# A nanobody against a ribbon-helix-helix protein

This site asks a binder to cover hydrophobic helix surfaces interspersed with acidic and basic side chains, which are costly to strip of water. It belongs to a ribbon-helix-helix domain-containing protein from Alphaproteobacteria, and the binder is a 121-residue nanobody. All structures and binding effects here are computed, not measured.

Target sequence: MLKKHSIIIAGHASSITMEPAFWDELKKISERDGVSINQLVSVIDTDRDGNLSSAIRLFVLNDLKKRLAAD

Starting nanobody: QVQLVETGGGLVQPGGSLRLSCTASGFIFGFYEMHWVRQAPGKGLEWLSSIYGNAGYKSYADSVKGRFTISRDNAKNTLYLQMNSLQPDDTAVYFCARSSIGGTGGKLKYWGQGTQVTVSS

Here is the predicted structure of the unmutated complex.
């Protein structure tokens, strides 16, 4: 189920629609790395290839894969 | 303007150790997976190691596992490679490189100019 989340990008209020499973993982990464959700989304937004929600899902997926592959 | 600058290369005898450093600028260092890659004379690129995340999720090529240790200091924007038990076939130019955003995979986009490591008597 998609849920709307408020964020601030480059000083502008914005929103992202995302499944809770992905958003909850993004929050965990934010807490782990000691950065705000806004900072993390802003970095993802800068380098994205597709729409922002897809880029965030791919970021979350890749984070999990890197954690699983670690020695 | 992303910049990566390697230092710490040099001449070392077999069995010796070296520590390479890579100083990064122009991006938020902690968000990116960082890599070490080497190129021996007349050969292709060989991936050696990567480090992802603030906690340091690390991976190594089998050829260096147990001898090389990757680490990072995000406060200093610096990536490290500790190389122990060096042998002549470790002679190469060593590059640090940055992935695309936050460990999302894909090709290594940004590279340093490299530092020469020579292992010889």
């Amino acid at each position: 189920m998609l849920k709307k989340h408020s964020i601030i990008i480059a000083g502008h209020a914005s929103s992202i629609t995302m499944e809770p499973a992905f958003w909850d993982e993004l929050k965990k990464i934010s807490e782990r790395d000691g950065v705000s959700i806004n900072q993390l989304v802003s970095v993802i937004d800068t380098d994205r290839d597709g729409n922002l929600s897809s880029a965030i899902r791919l970021f979350v997926l890749n984070d999990l894969k890197k954690r699983l592959a670690a020695d | 303007q992303v910049q990566l600058v390697e230092t710490g290369g040099g001449l070392v005898q077999p069995g010796g150790s070296l520590r390479l450093s890579c100083t990064a600028s122009g991006f938020i260092f902690g968000f990116y997976e960082m890599h070490w890659v080497r190129q021996a004379p007349g050969k292709g690129l060989e991936w050696l190691s990567s480090i992802y995340g603030n906690a340091g999720y690390k991976s190594y090529a089998d050829s260096v596992k147990g001898r090389f240790t990757i680490s990072r200091d995000n406060a200093k924007n610096t990536l490290y490679l500790q190389m122990n038990s060096l042998q002549p076939d470790d002679t190469a130019v060593y590059f640090c490189a940055r992935s695309s955003i936050g460990g999302t995979g894909g090709k290594l986009k940004y590279w340093g100019q490299g530092t020469q490591v020579t292992v010889s008597s």

Numbering runs sequentially along each chain, not by an antibody scheme. Target residues are marked as such; all others are the binder's. Each design is built on and compared with the baseline, the best design so far.

Design 1. The N54D, Y57Q, T104Q variant is likely to bind far less avidly than the starting baseline. Beforehand, CDR2 residues N54 and Y57 rest on target D33 and target R32, R67 and A70, respectively, while T104 in CDR3 meets target N62. No reliable pose emerges, but repulsion between aspartates and loss of the ring are plausible costs.

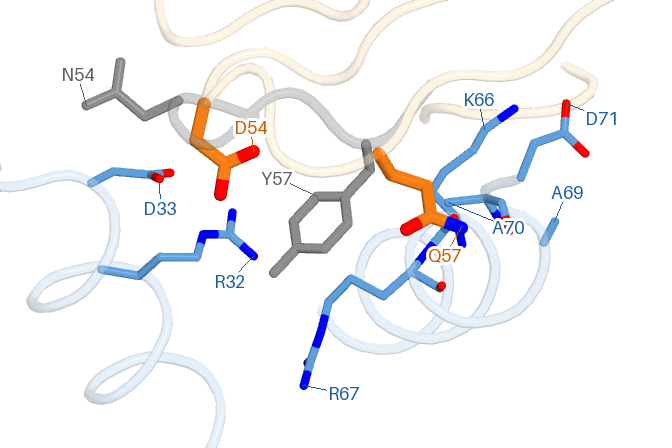
Y57Q and N54D near target R32, D33 and R67, with old side chains gray, new ones orange and target residues blue. The close-ups each come from a single predicted structure, whose polar contacts are dashed; a bond that most other predictions lack is treated as absent in the text.

Design 2. With Y52F and Y57N, predicted binding appears greatly diminished. In the baseline's CDR2, Y52 lies against target D63 and K66 and hydrogen-bonds to the former. The new contacts are uncertain, but phenylalanine lacks the hydroxyl for that bond, and asparagine lacks the broad face of Y57.

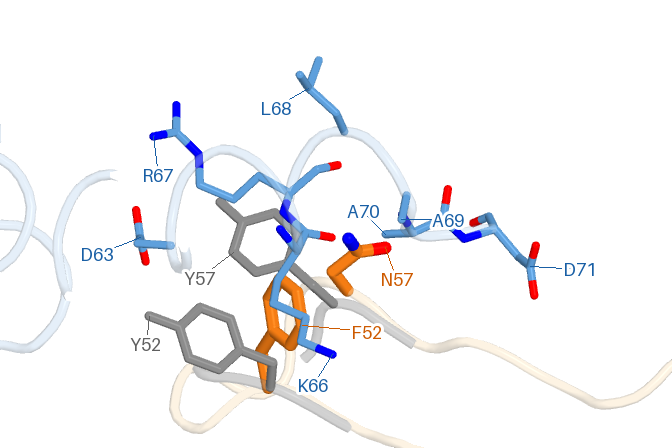
Y57N and Y52F near target D63, K66, R67 and A70.

Design 3. The F31L, Y52H, G102F variant probably binds about as well as the baseline. In CDR3, G102 only grazes target F59, whereas F102 covers target I44, D47, R48, A55 and F59. However, the pose shifts: H52 loses target D63, K58 loses its backbone bond to target D71, and L31 in CDR1 trades target V35 and V43 for target D33. Gains and losses may cancel, and the baseline stays.

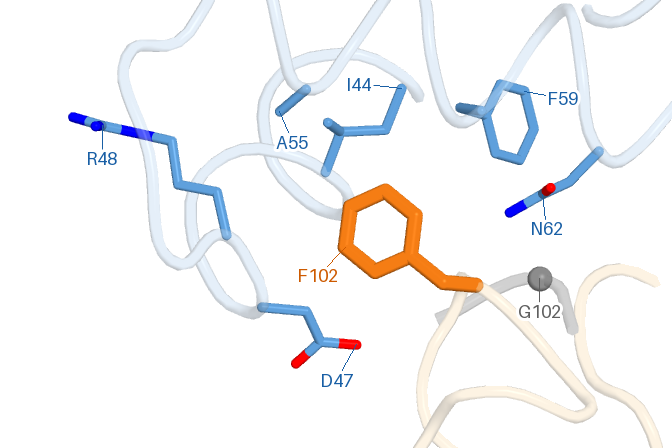
G102F among target I44, D47, R48, A55 and F59.

Design 4. Once I101Y and G105N are made in CDR3, the binder is expected to hold more loosely. I101 normally sits against target V43, I44 and D47, its backbone hydrogen-bonded to that aspartate, and G105 skims target N62. Larger residues may crowd the loop, though the variant cannot be placed with confidence.

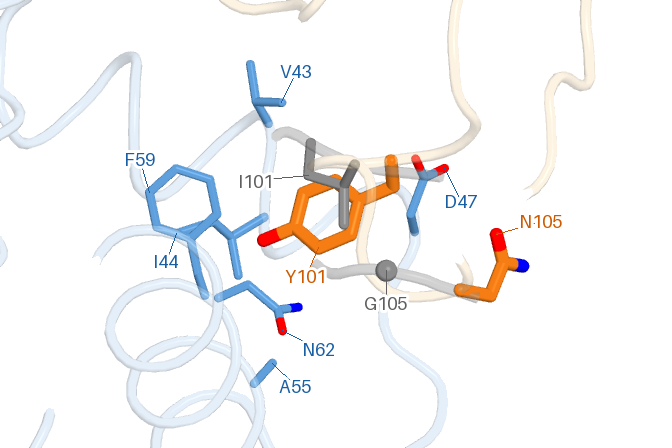
I101Y and G105N near target V43, I44, D47 and N62.

Design 5. The modelled interface after I28V, Y57H and K58G is plausibly less stable. I28 makes only glancing contact with target V43, while K58 pairs backbone to backbone with target D71. The new geometry is unresolved; glycine could make that backbone too flexible, and histidine offers the target arginines a smaller ring than Y57 does.

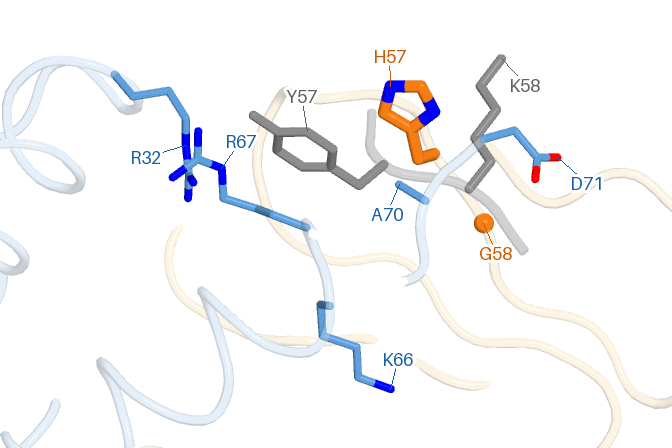
Y57H and K58G near target R32, R67, A70 and D71.

Design 6. The Y52L, N54I, I101V variant is predicted to bind far less avidly, with no dependable pose. The edits remove the hydroxyl that bonds to target D63, put hydrocarbon beside target D33, and shorten the side chain lying on target V43 and I44. Any of these could contribute.

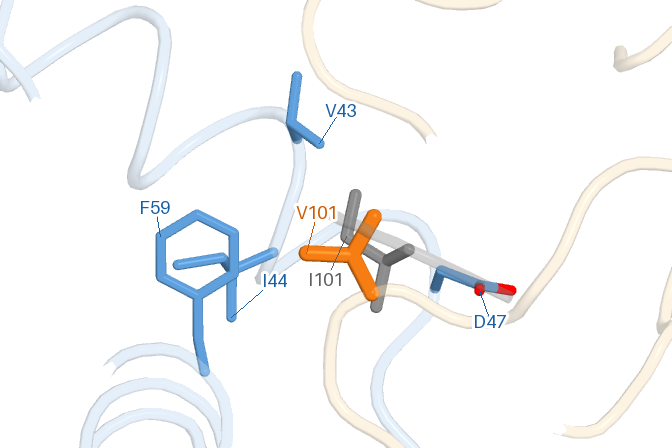
I101V beside target V43, I44, D47 and F59.

Design 7. In the presence of Y32V and Y57K, computed binding appears diminished. Y32 in CDR1 scarcely reaches target V43, whereas Y57 leans on target R32 and R67. A lysine there might be repelled by both, although its position cannot be established.

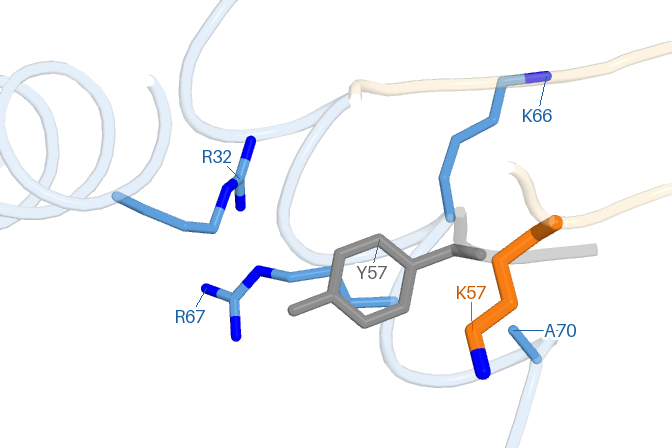
Y57K near target R32, K66, R67 and A70.

Design 8. The S59R, G102I variant binds better, according to the prediction. Both original residues only brush the target. Now R59 in CDR2 rests on target A69, I102 reaches target D47, R48 and L58, and F31 adds target Q39. Filling unused space probably helps, though the edits' shares are unknown. Both enter the baseline.

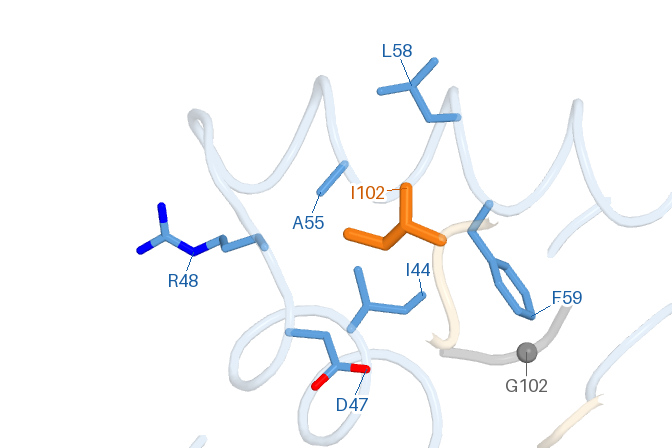
G102I among target D47, R48, A55 and L58.

Design 9. With E33N and R98Y in place, the binder is expected to hold much more loosely. E33 in CDR1 forms a salt bridge with target K66, which neutral asparagine cannot reproduce. R98 in CDR3 lies at the fringe of target D47. No clear pose results, but removing charges that complement the target may be the cost.

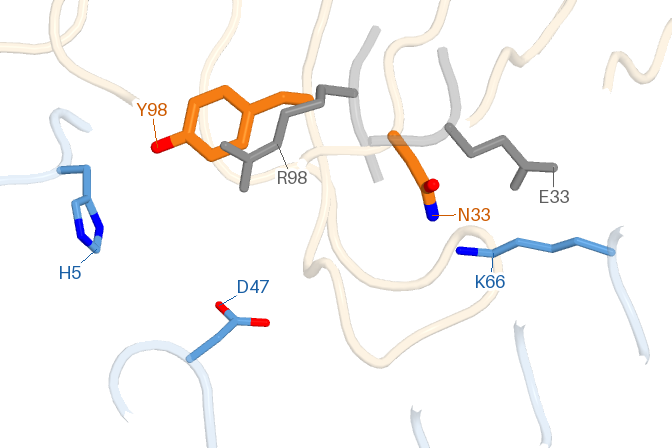
E33N and R98Y with target H5, D47 and K66.

Design 10. The interface after Y52F and K109V is predicted to be less stable. F52 still lies against target D63 and K66 but loses the hydrogen bond, while R59 adds target A70. Position 109 makes no steady contact before or after. The missing hydroxyl is the simplest explanation, though K109V could act indirectly through CDR3.

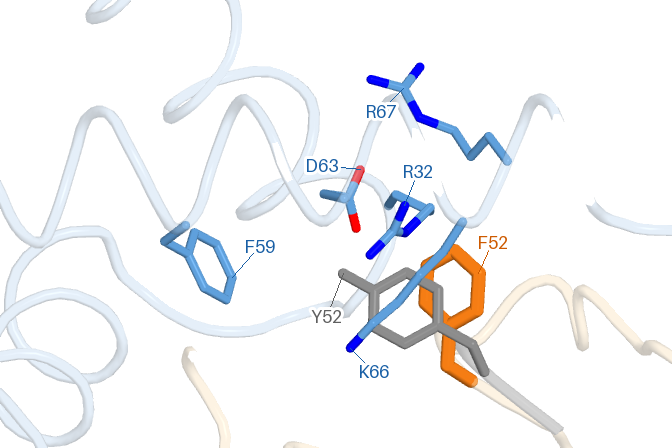
Y52F beside target R32, D63 and K66.

Design 11. The F31R, N54H, I102Y variant is likely to bind far less avidly than the baseline. There, F31 covers target V35, Q39, L40 and V43, N54 bonds to the backbone of target D33, and I102 meets target D47, R48 and L58. Without a trustworthy pose, one can only suspect the price of burying a new charge or hydroxyl.

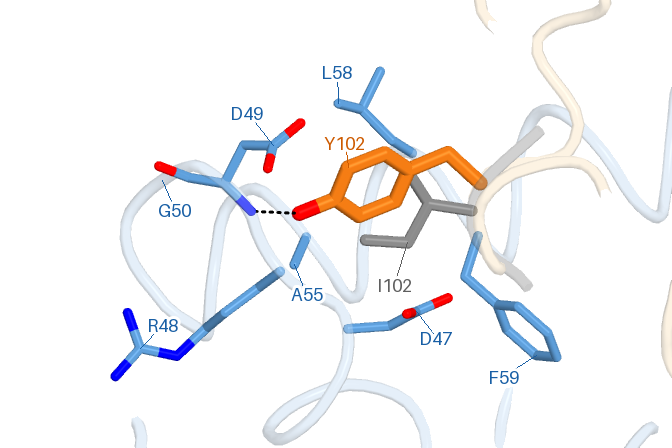
I102Y near target D47, R48, A55 and L58.

Design 12. With Y52L and I101V, modelled binding appears sharply diminished, and the new contacts are unclear. Both edits occur in design 6, so the pair seems harmful even without N54I. Losing the bond to target D63 while trimming the contact with target V43 and F59 may weaken two regions at once.

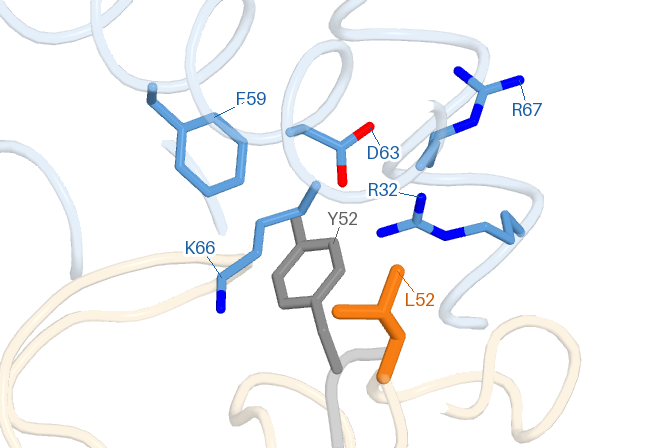
Y52L near target R32, D63 and K66.

Design 13. The E33L, Y52S, I102T variant probably binds much worse. Leucine cannot form the salt bridge with target K66, serine may be too short to reach target D63, and threonine offers target L58 less hydrocarbon. These are chemical inferences, since no convincing pose is found.

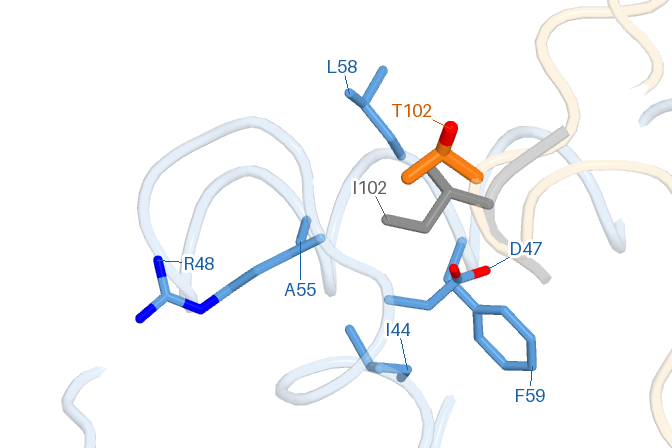
I102T near target D47, R48 and L58.

Design 14. Once I28M, N54Q and I102F are made, the binder is predicted to hold more tightly. M28 firms up a marginal CDR1 contact with target V43, Q54 packs against target D33 in place of the bond to its backbone, and F102 adds target I44, A55 and F59. Y32 gains a hydrogen bond to target D47, while the I101 backbone switches from that residue to target N62. Broader packing may explain the gain, and all three edits join the baseline.

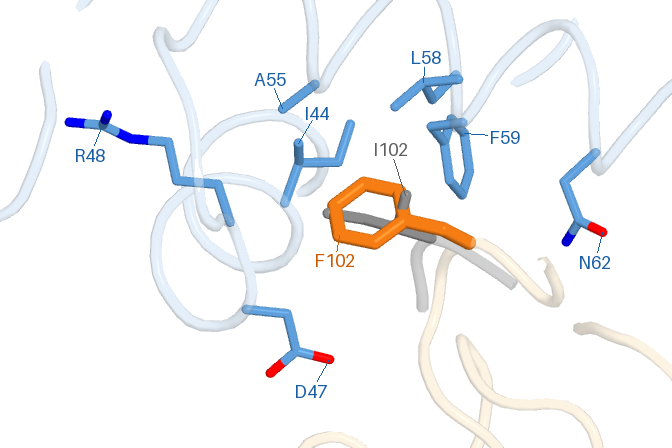
I102F among target I44, A55, L58 and F59.

Design 15. The computed interface after Y32K and F102I is plausibly far less stable. K32 forms a salt bridge with target D47 but gives up the tyrosine's packing on target V43 and D47. I102 loses target D47 and F59, and I101 loses its bond to target N62. New salt bridges, including one from K65 to target D71, apparently do not compensate.

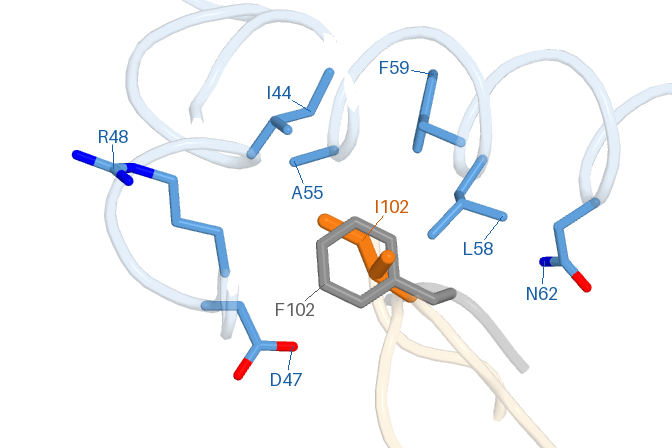
F102I among target I44, D47, F59 and N62.

Design 16. The E33G, Y52L, Q54N variant is expected to bind far less avidly. Its placement is uncertain, but E33 and Y52 both contact target K66 in the baseline, so replacing both may undo that patch. Q54N merely restores the earlier residue beside target D33.

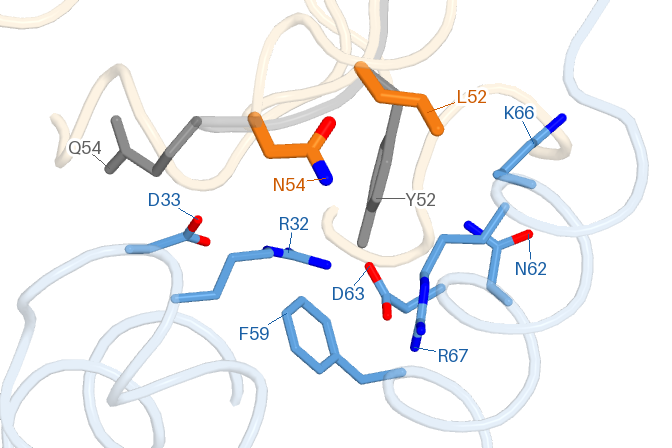
Y52L and Q54N near target D33, D63 and K66.

Design 17. In the presence of F31V, Q54P and F102I, predicted binding appears enhanced. V31 keeps target V35 and exchanges target L40 and V43 for target D33, while M28 spreads onto target V35 and Q39. P54 stays against target D33 and may stiffen CDR2, where Y52 gains a hydrogen bond to target R32. I102 covers less surface but bonds through its backbone to target N62. Y32 releases target D47 and E33 loses its salt bridge, so contacts alone do not settle why the balance improves. All three edits enter the baseline, including F102I, which fares very differently with another partner in design 15.

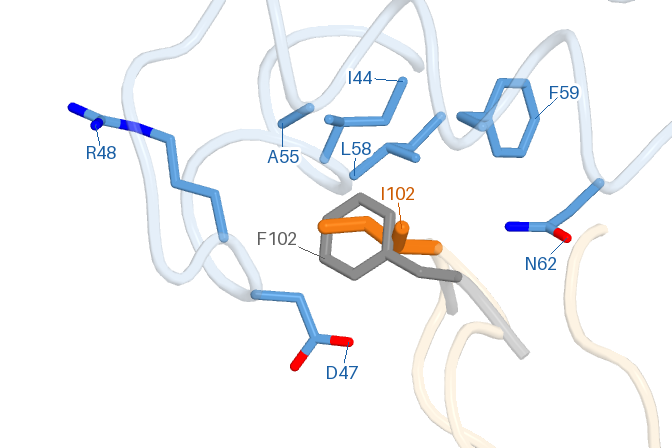
F102I beside target R48, A55, L58 and N62.

Design 18. With V31A, Y57F and I102L in place, the binder is expected to hold more loosely. A31 lets go of target D33 and V35, L102 loses target R48 and L58, and Y52 loses its bond to target R32, which F57 now touches. Y32 and R98 gain polar contacts with target D47, but the losses seem to outweigh them. The baseline stays.

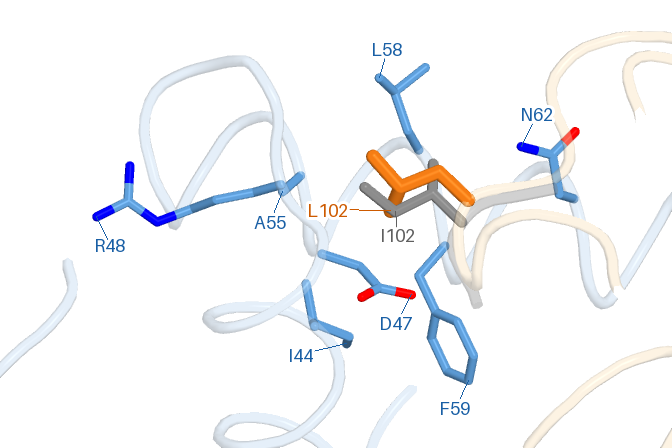
I102L near target R48, A55, L58 and N62.

The best overall is design 17, predicted to bind far better than the start, from which it differs by I28M, F31V, N54P, S59R and G102I.

Final nanobody: QVQLVETGGGLVQPGGSLRLSCTASGFMFGVYEMHWVRQAPGKGLEWLSSIYGPAGYKRYADSVKGRFTISRDNAKNTLYLQMNSLQPDDTAVYFCARSSIIGTGGKLKYWGQGTQVTVSS

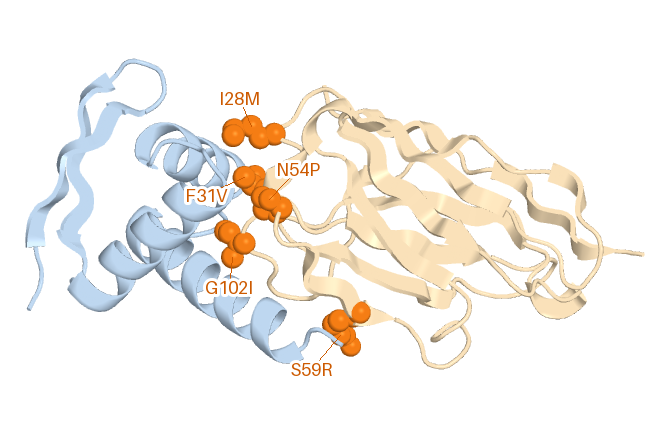
The final complex, with the target pale blue, the binder pale orange and side chains that differ from the start as orange spheres.

The predictions favor hydrophobic CDR3 side chains against the target surface formed by V43, I44, A55, L58 and F59: isoleucine at binder position 101, and isoleucine or phenylalanine at 102, depending on the other edits. In CDR2 they favor Y52, with its hydroxyl bonded to target D63, and Y57 against target R67 and A70. P54 and R59 add packing, while the K58 and Y60 backbones hold target D71. In CDR1, M28, V31 and Y32 together cover target V35 and V43, and E33 faces target K66.

The predictions generally disfavor variants that remove the rings at 32, 52 or 57, resize I101, neutralize E33, or put arginine at 31 or hydroxyl-bearing residues at 102. Because every design combines edits, these preferences are firmer for the combinations than for any single residue.